Shaping a nanobody interface against Treponema HypA

A protein surface that mixes hydrocarbon with negative charge sets a binder two tasks. It must cover the nonpolar side chains closely enough to displace water, and it must avoid burying the neighboring carboxylates without a partner. The site considered here, on the hydrogenase maturation factor HypA from an unclassified Treponema, is such a surface, made up largely of a helix and nearby loops. The binder is a nanobody of 124 residues.

Target sequence: MHELPLVRNLLTLILDRAEEAEAEQVVAIELSVGELCDAQPDWIGRYFRLAAKGTIAEDAELRFSVSEARSACSACGREFRPSLGTRARIRCPFCGSDECGLSGGMDYRINSMEVR

Starting nanobody: QVQLQESGGGLVQAGGSLRLSCAASEHIFSFYAMGWFRQAPGKEREFVAAISWTGRRTYYADSVKGRFTISRDNAKRTQYLQMSSLKPEDTAVYYCAANNGVSARSIIRGGDYWGQGTQVTVSS

Structure prediction before any mutation:
């Protein structure tokens, strides 16, 4: 399944950071999920609970937030929020260039961990 | 059920070497700190060595530093204790231990899972 490798990587990162902190338990994890990311918070939560069973992260509270999609213009260097839901090429709202690409909102990341 | 199984014990001459292995029956142990303890007749069980879940950090009792090396191979679900320059006072039953902590420090205080032990006898 698409979410299983993601969740395994997430668990590995969490436990690696917990080792560095010499933590005895992971209490909570704040996750940012890009709005363009395929993985859904509900699925991440379900697979994480299964994968973390028996580890110090098994009872951790997952807190999700959404990371907005962003684009950057190669011509002027400005960042902006792209229009989603159209197949039209992204144009910079500042200079009109069509030399724009996505610069954020495509992945997930751990914003913080609470440990004890 | 046996979740941790030691092997590799035996009789060895002083100054010799021996490698102990501890096989874990479940993949979950690859996320656990692991270690070795030993118990000589009439003595309390004592800490020997510990290793973090990744293997990046290790700790040793002072009595074995420089002579023993702990390692692990999570793909094989096995940890190892390489013992060198063995002395008669190393004679003991050696136990593999694990707990759900990730840090070797959690094992120094004791394990939640224990093997049945393997005898190491060092003759003078």
């Amino acid at each position: 399944m698409h979410e299983l490798p993601l969740v395994r990587n997430l668990l590995t990162l969490i436990l690696d950071r917990a080792e560095e902190a010499e933590a005895e338990q992971v209490v909570a994890i704040e996750l940012s999920v890009g709005e363009l990311c395929d993985a859904q918070p509900d699925w991440i939560g379900r697979y994480f609970r299964l994968a973390a069973k028996g580890t110090i992260a098994e009872d951790a509270e997952l807190r999700f937030s959404v990371s907005e999609a962003r684009s950057a213009c190669s011509a002027c260097g400005r960042e902006f929020r792209p229009s989603l839901g159209t197949r039209a090429r992204i144009r910079c709202p500042f200079c009109g260039s069509d030399e724009c690409g996505l610069s954020g909102g495509m992945d997930y990341r751990i914003n913080s961990m609470e440990v004890r | 059920q046996v979740q941790l199984q030691e092997s590799g014990g035996g009789l060895v001459q002083a100054g010799g070497s021996l490698r102990l292995s501890c096989a874990a029956s479940e993949h979950i142990f690859s996320f656990y700190a692991m270690g070795w303890f030993r118990q000589a007749p009439g003595k309390e069980r004592e800490f020997v060595a510990a290793i973090s879940w990744t293997g990046r950090r290790t700790y040793y009792a002072d009595s074995v530093k420089g002579r023993f090396t702990i390692s692990r191979d999570n793909a094989k679900r096995t940890q190892y204790l390489q013992m060198s320059s063995l002395k008669p006072e190393d004679t003991a039953v050696y136990y593999c231990a694990a707990n759900n902590g990730v840090s070797a420090r959690s094992i120094i205080r004791g394990g939640d899972y224990w093997g049945q032990g393997t005898q190491v006898t060092v003759s003078s």

Residues are numbered sequentially along each chain, without an antibody numbering scheme. All structures and outcomes here are computed predictions, and none has been checked by experiment.

In the starting model, all three of the nanobody's complementarity-determining regions (CDRs) meet the target. From CDR1, Phe31 rests on the target's Leu11, Leu15 and Thr55, and Tyr32 lies against Gly54. From CDR2, Trp53 covers the helix between Thr12 and Glu19, with polar and basic neighbors facing the acids. From CDR3, Val102 sits between the helix and Ile56, while Arg105 and Arg109 pair with the target's Glu22 and Glu24. Each design below is made from the best so far, called the current lead, and compared with it. Substitutions are always in the nanobody, and the starting sequence is the first lead.

Design 1. Arg56 to Tyr and Arg57 to Lys, both in CDR2, give a variant that may well bind far less tightly than the current lead, according to the prediction. In the lead, Arg56 forms salt bridges with the target's Asp16 and Glu19, and Arg57 with Glu22. The variant has no reliable placement on the target, so its contacts cannot be read. Tyrosine removes a positive charge, and lysine keeps one but offers fewer hydrogen bonds than arginine. Either change could contribute.

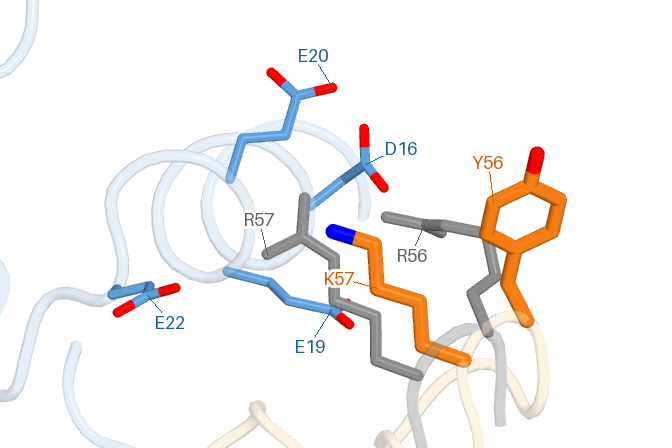
Arg56 to Tyr and Arg57 to Lys near the target's Asp16, Glu19, Glu20 and Glu22, with old side chains gray, new ones orange and target residues blue. Only one of the repeated predictions is pictured each time, with dashes for its possible hydrogen bonds; a bond that most other predictions lack is treated as absent in the text.

Design 2. With Ser103 to Tyr in CDR3, the predicted interaction suffers badly. The serine makes no consistent contact with the target, and with tyrosine the model cannot settle on a bound arrangement. Lost contacts therefore do not explain the result. Perhaps a large ring crowds the target near Glu22 or disturbs the shape of CDR3.

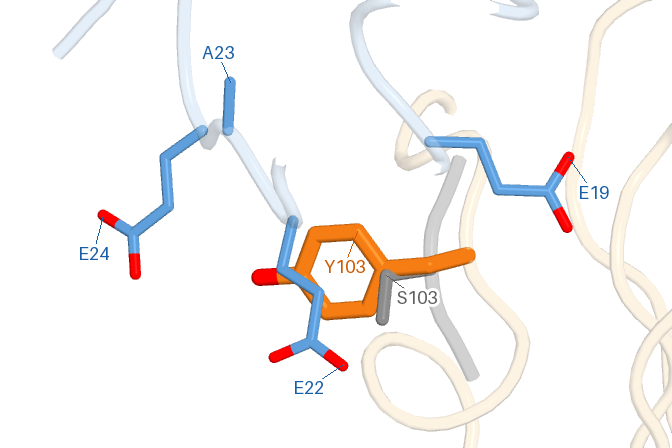
Ser103 to Tyr, shown with the target's Glu19, Glu22, Ala23 and Glu24.

Design 3. Changing Trp53 to Phe in CDR2 probably weakens binding, as modelled. Tryptophan lies across the target's Thr12, Leu15, Asp16 and Glu19 and hydrogen bonds to Glu19. Phenylalanine, smaller and without a ring NH, loses both Thr12 and the hydrogen bond. New contacts appear elsewhere: the nanobody's His27 meets Arg8, Phe31 meets Thr12, and Arg56 pairs with Glu20. They apparently do not make up the difference.

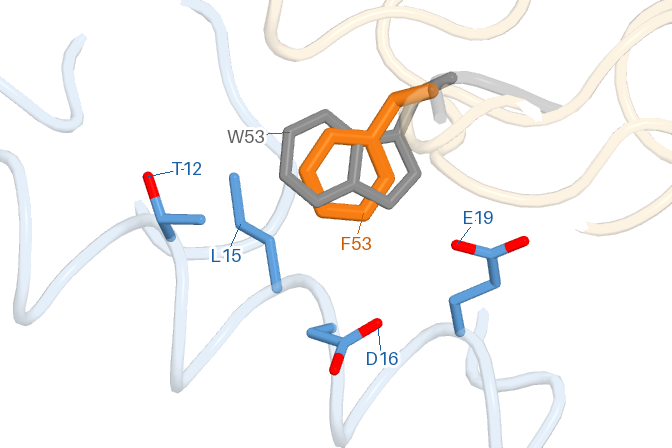
Trp53 to Phe, shown with the target's Thr12, Leu15, Asp16 and Glu19.

Design 4. Taken alone, Ser52 to Asn in CDR2 is expected to make binding far weaker than in the current lead. The serine hydroxyl hydrogen bonds to the target's Glu19, whereas the asparagine variant cannot be positioned with confidence. An amide can also donate hydrogen bonds, so the likely difficulty is geometric. Several nanobody side chains gather around Glu19, and there may be room here only for a short one.

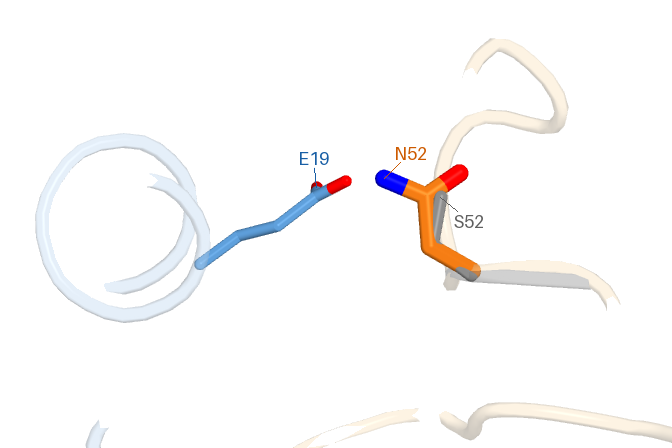
Ser52 to Asn beside the target's Glu19, with the variant laid onto the earlier design's pose.

Design 5. When Tyr32 in CDR1 is changed to Arg, the computed interaction suffers severely. Tyrosine lies against the target's Gly54 and hydrogen bonds to its backbone, but the arginine variant yields no dependable complex. Glycine has no side chain, which leaves flat backbone exposed. A rigid ring plausibly covers such a surface better than a flexible, charged chain.

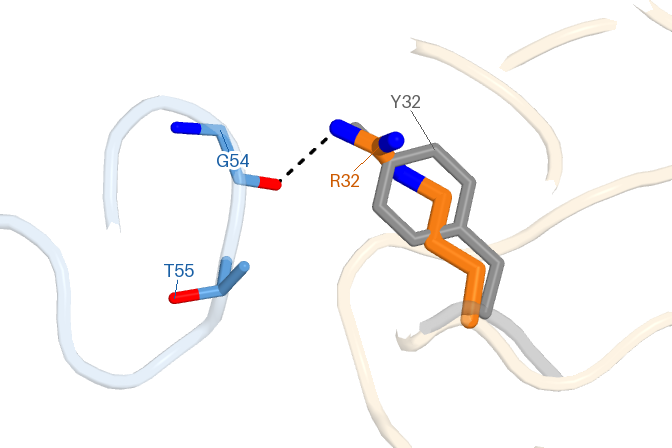
Tyr32 to Arg, shown with the target's Gly54 and Thr55.

Design 6. A variant combining Ser52 to His in CDR2 with Val102 to His in CDR3 is predicted to bind much less strongly. In the lead, Ser52 hydrogen bonds to the target's Glu19, and Val102 nestles among Leu15, Ala18, Glu19 and Ile56. The variant's position is too uncertain to interpret. Histidine is bulkier than serine and both larger and more polar than valine, so either site could be responsible.

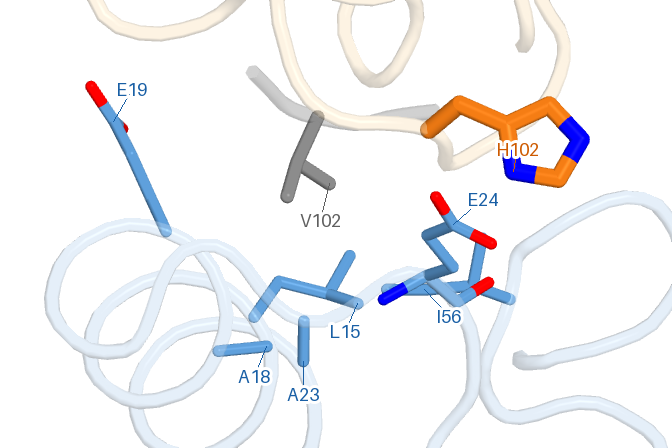
Val102 to His among the target's Leu15, Ala18, Glu19, Ala23, Glu24 and Ile56, with the variant laid onto the earlier design's pose.

Design 7. Tyr32 to Pro in CDR1, together with Arg57 to Asn in CDR2, may well leave binding far weaker than the current lead's, by the model's estimate. Again no trustworthy complex emerges. Proline cannot reproduce tyrosine's hydrogen bond to the target's Gly54 and restricts the loop backbone, while neutral asparagine cannot replace arginine's salt bridge with Glu22. The two effects cannot be separated.

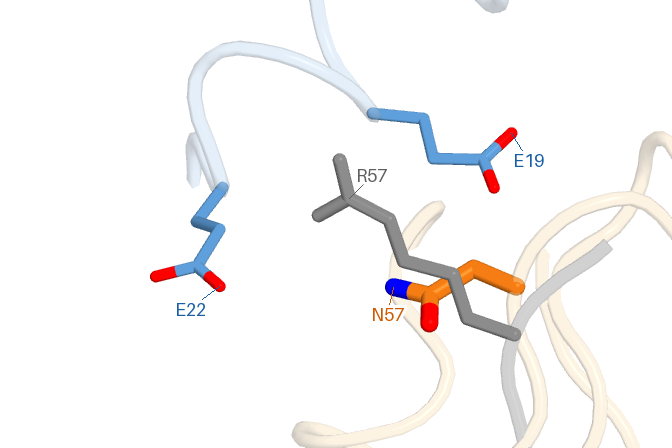
Arg57 to Asn, shown with the target's Glu19 and Glu22.

Design 8. With Asn100 to Lys and Ser103 to Asn, both in CDR3, the predicted interaction benefits. Asn100 only grazes the target's Gly54, Thr55 and Ile56, whereas the longer lysine lies along Gly54 and Thr55 and forms a salt bridge with Glu58. Asn103, replacing a largely idle serine, rests on Glu22 and hydrogen bonds to the backbone of Ala23, apparently fitting where tyrosine did not. The nanobody's Ile28 also gains contact with Gly54, although Tyr32 loses its packing there and Val102 loses Ala18. Neither substitution can be credited alone, and both are carried forward in the new lead.

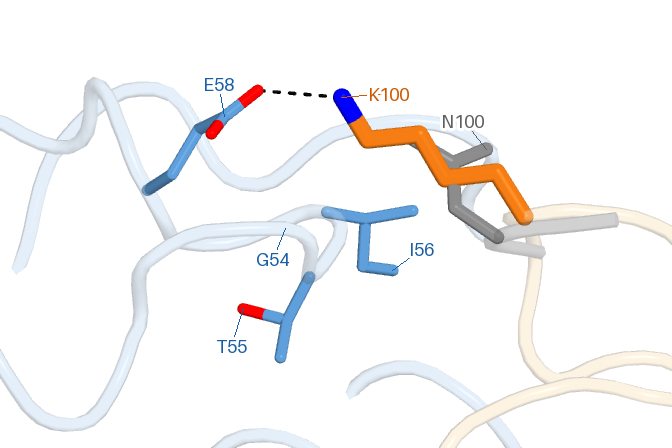
Asn100 to Lys, shown with the target's Gly54, Thr55, Ile56 and Glu58.

Design 9. Changing Phe31 to Tyr in CDR1 probably strengthens binding, as computed. Both rings cover the target's Leu11, Leu15 and Thr55, and the added hydroxyl has no evident partner, so these contacts do not explain the gain. Small adjustments nearby might: the nanobody's Tyr32 settles back onto Gly54 and Lys100 reaches Ile56, though Thr54 loses its hydrogen bond to Glu19. Tyr31 joins the current lead.

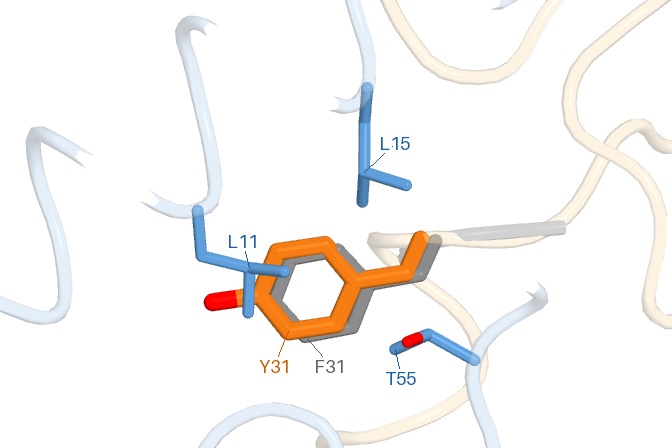
Phe31 to Tyr, shown with the target's Leu11, Leu15 and Thr55.

Design 10. On its own, Thr54 to Arg in CDR2 is predicted to give tighter binding than the current lead. By now the threonine makes only glancing contact with the target's Glu19. Arginine reaches farther and forms a salt bridge with Asp16. The likely advantage is that an underused position now supplies positive charge to an acidic helix. Arg54 is kept, alongside Tyr31, Lys100 and Asn103.

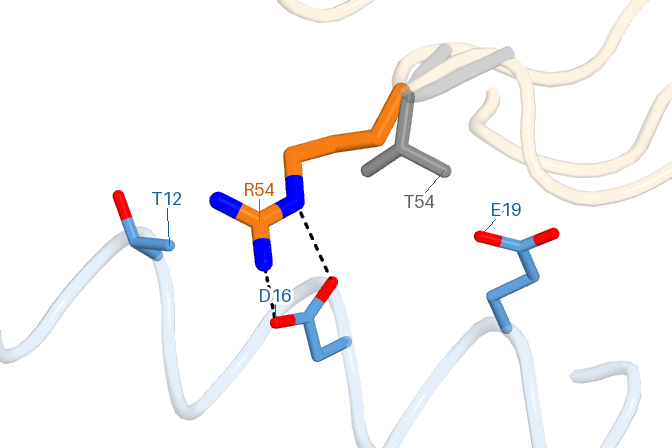
Thr54 to Arg, shown with the target's Thr12, Asp16 and Glu19.

Design 11. Under Trp53 to His in CDR2 and Gly101 to Thr in CDR3, the modelled interaction suffers greatly. Histidine stays against the target's Leu15, Asp16 and Glu19 and hydrogen bonds to both acids, but no longer reaches Thr12, which the nanobody's Arg54 now touches. Gly101 only brushes Ile56, and threonine does little more, skimming Ile56 and Glu24. Arg109 loses its salt bridge with Glu24. The smaller ring, a stiffened CDR3 or both may outweigh the extra hydrogen bonding.

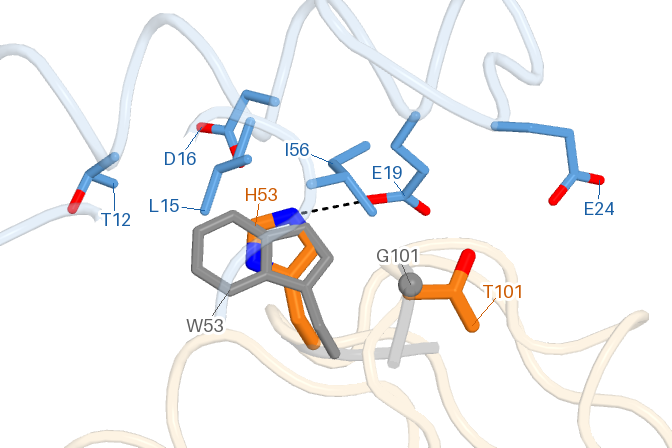
Trp53 to His and Gly101 to Thr, shown with the target's Thr12, Leu15, Asp16, Glu19, Glu24 and Ile56.

Design 12. The variant with Ile28 to Val and Tyr31 to Val, both in CDR1, is expected to bind much less strongly. Val28 keeps the isoleucine's contact with the target's Gly54. Val31 still meets Leu15 and Thr55 but falls short of Leu11, which tyrosine covers. This suggests that reach matters at position 31, although a cost at position 28 cannot be excluded.

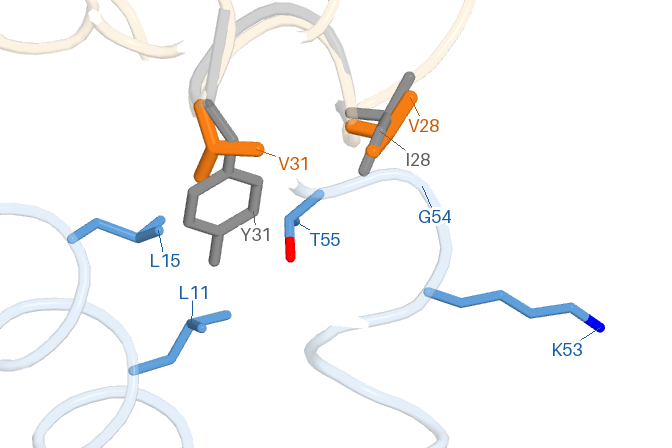
Tyr31 to Val and Ile28 to Val, shown with the target's Leu11, Leu15, Lys53, Gly54 and Thr55.

Design 13. Tyr31 to Met in CDR1, with Asn103 to Ser in CDR3, may well bind less tightly than the current lead, the calculation suggests. Methionine preserves the contacts with the target's Leu11, Leu15 and Thr55. The restored serine gives up the hydrogen bond to Ala23 and only skirts Glu19 and Glu22, while the nanobody's Ser52 gains packing against Glu19. The visible loss is at position 103, but a flexible methionine may also fit less well than a ring.

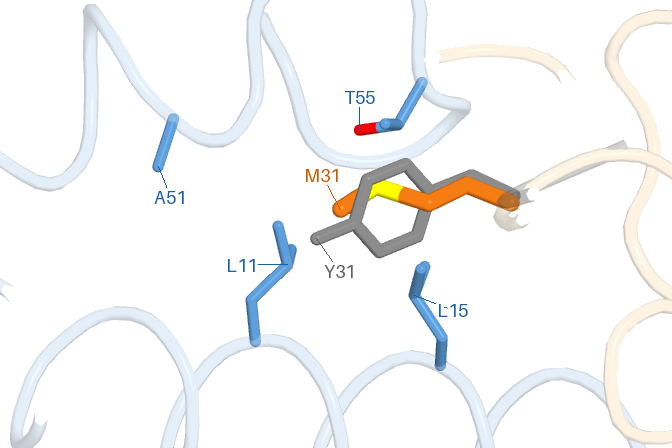
Tyr31 to Met, shown with the target's Leu11, Leu15, Ala51 and Thr55.

Design 14. With Arg105 to Asn in CDR3, the predicted interaction is essentially unaffected. Arg105 pairs with the target's Glu22 in the starting model, but in the current lead it scarcely touches that residue, and asparagine does the same. A positive charge seems to add little when it is not closely paired. The lead retains arginine.

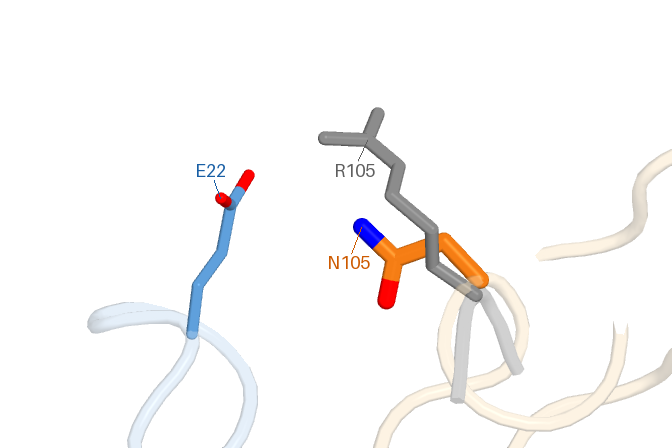
Arg105 to Asn, shown with the target's Glu22.

Design 15. Tyr31 to Ser and Tyr32 to Arg, both in CDR1, probably weaken binding greatly, according to the model. Ser31 loses the target's Leu11 and hardly reaches Leu15 or Thr55. Arg32 keeps the hydrogen bond to the Gly54 backbone but not the ring's packing. The nanobody's Ile28 also leaves Gly54, and Val102 leaves Ile56. The shares of the two substitutions are unknown, but as in design 5, arginine appears a poor replacement for Tyr32.

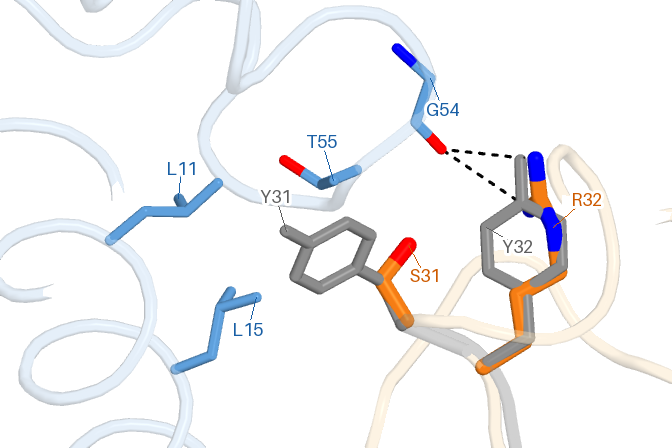
Tyr31 to Ser and Tyr32 to Arg, shown with the target's Leu11, Leu15, Gly54 and Thr55.

Design 16. Taken alone, Trp53 to Phe in CDR2, now made in the current lead, is predicted to loosen binding. As in design 3, the smaller ring loses the target's Thr12 and the hydrogen bond to Glu19. The nanobody's His27 gains contact with Arg8 and Ser52 with Glu19, while Arg109 loses its salt bridge with Glu24. The same outcome in two backgrounds strengthens the inference that tryptophan itself suits this helix.

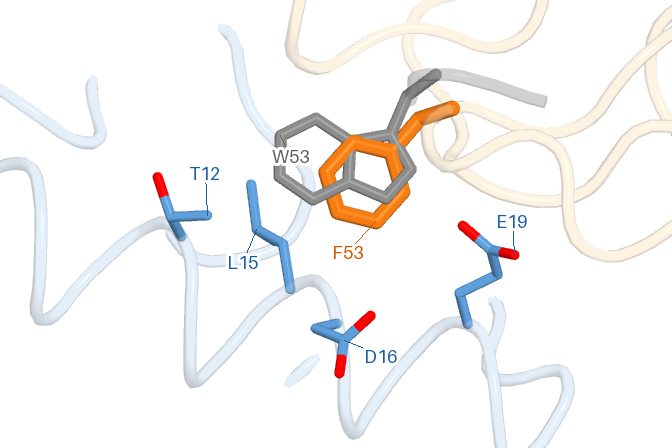
Trp53 to Phe, shown with the target's Thr12, Leu15, Asp16 and Glu19.

Design 17. When Ile28 in CDR1 becomes Phe, the computed interaction suffers. Isoleucine sits against the target's Gly54, but phenylalanine leaves it and makes only marginal contact with Lys53. A larger nonpolar side chain need not bury more surface, and here the ring seems unable to take the place of the compact, branched residue.

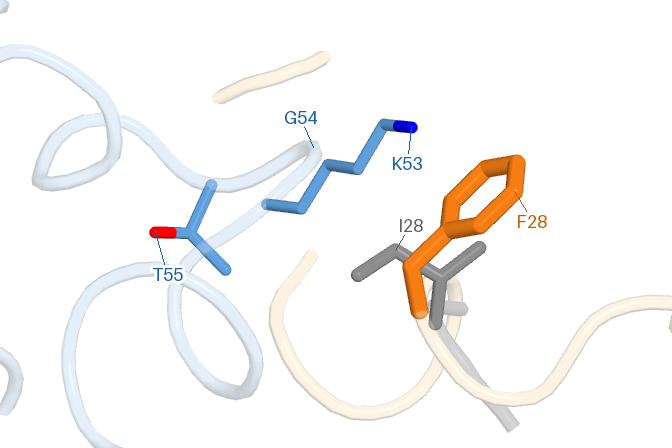
Ile28 to Phe, shown with the target's Lys53, Gly54 and Thr55.

Design 18. The variant with Arg54 to Trp in CDR2 probably binds less strongly, as modelled. Tryptophan rests on the target's Thr12 but forfeits the salt bridge with Asp16. Since arginine is favored over both threonine and tryptophan here, charge pairing appears more valuable than bulk.

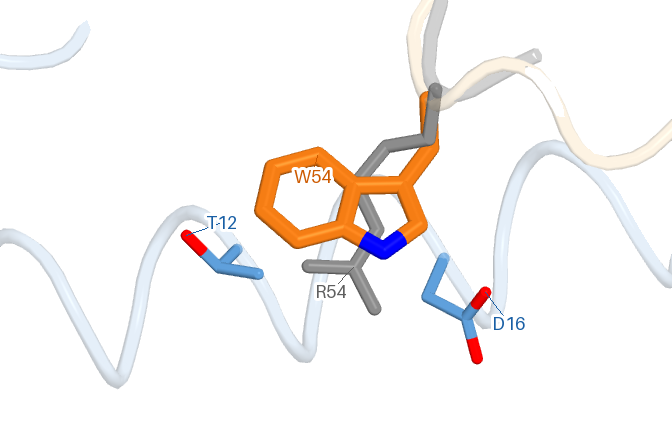
Arg54 to Trp, shown with the target's Thr12 and Asp16.

The best design overall is design 10, which carries Phe31 to Tyr, Thr54 to Arg, Asn100 to Lys and Ser103 to Asn. It is predicted to bind far better than the starting nanobody, although confidence in its modelled interface is only moderate.

Final nanobody: QVQLQESGGGLVQAGGSLRLSCAASEHIFSYYAMGWFRQAPGKEREFVAAISWRGRRTYYADSVKGRFTISRDNAKRTQYLQMSSLKPEDTAVYYCAANKGVNARSIIRGGDYWGQGTQVTVSS

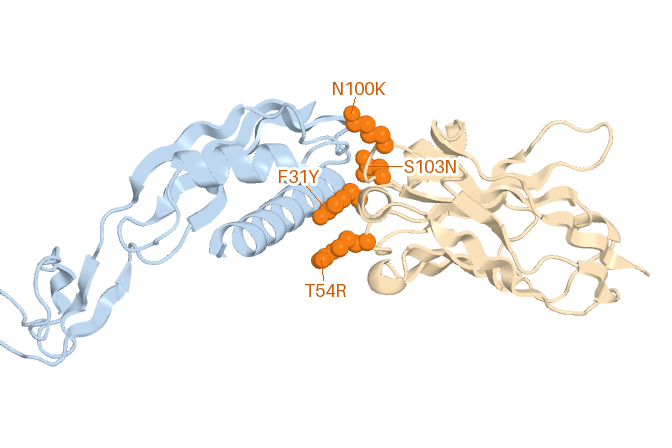
The whole final complex, with the target pale blue, the nanobody pale orange and the side chains that differ from the start as orange spheres.

For this target, the predictions favor a center of close packing edged by well-placed positive charges. The center needs a large side chain at nanobody position 31, with tyrosine the best tried, over the target's Leu11, Leu15 and Thr55. Trp53 covers the helix and hydrogen bonds to Glu19, as does the small Ser52. Val102 fills the space between the helix and Ile56, while Ile28 and Tyr32 cover Gly54.

Around this center, the favored design pairs the nanobody's Arg54 with the target's Asp16, Arg56 with Glu20, Lys100 with Glu58 and Arg109 with Glu24, and uses Asn103 to reach the backbone of Ala23. Arg105 appears dispensable. The predictions argue against smaller rings at nanobody position 53, larger residues at 52, arginine at 32, and the bulky aromatics tried at 28, 54 and 103. Short side chains at 31 and replacements at 56, 57, 101 and 102 also fare poorly, though each was tested only alongside another substitution.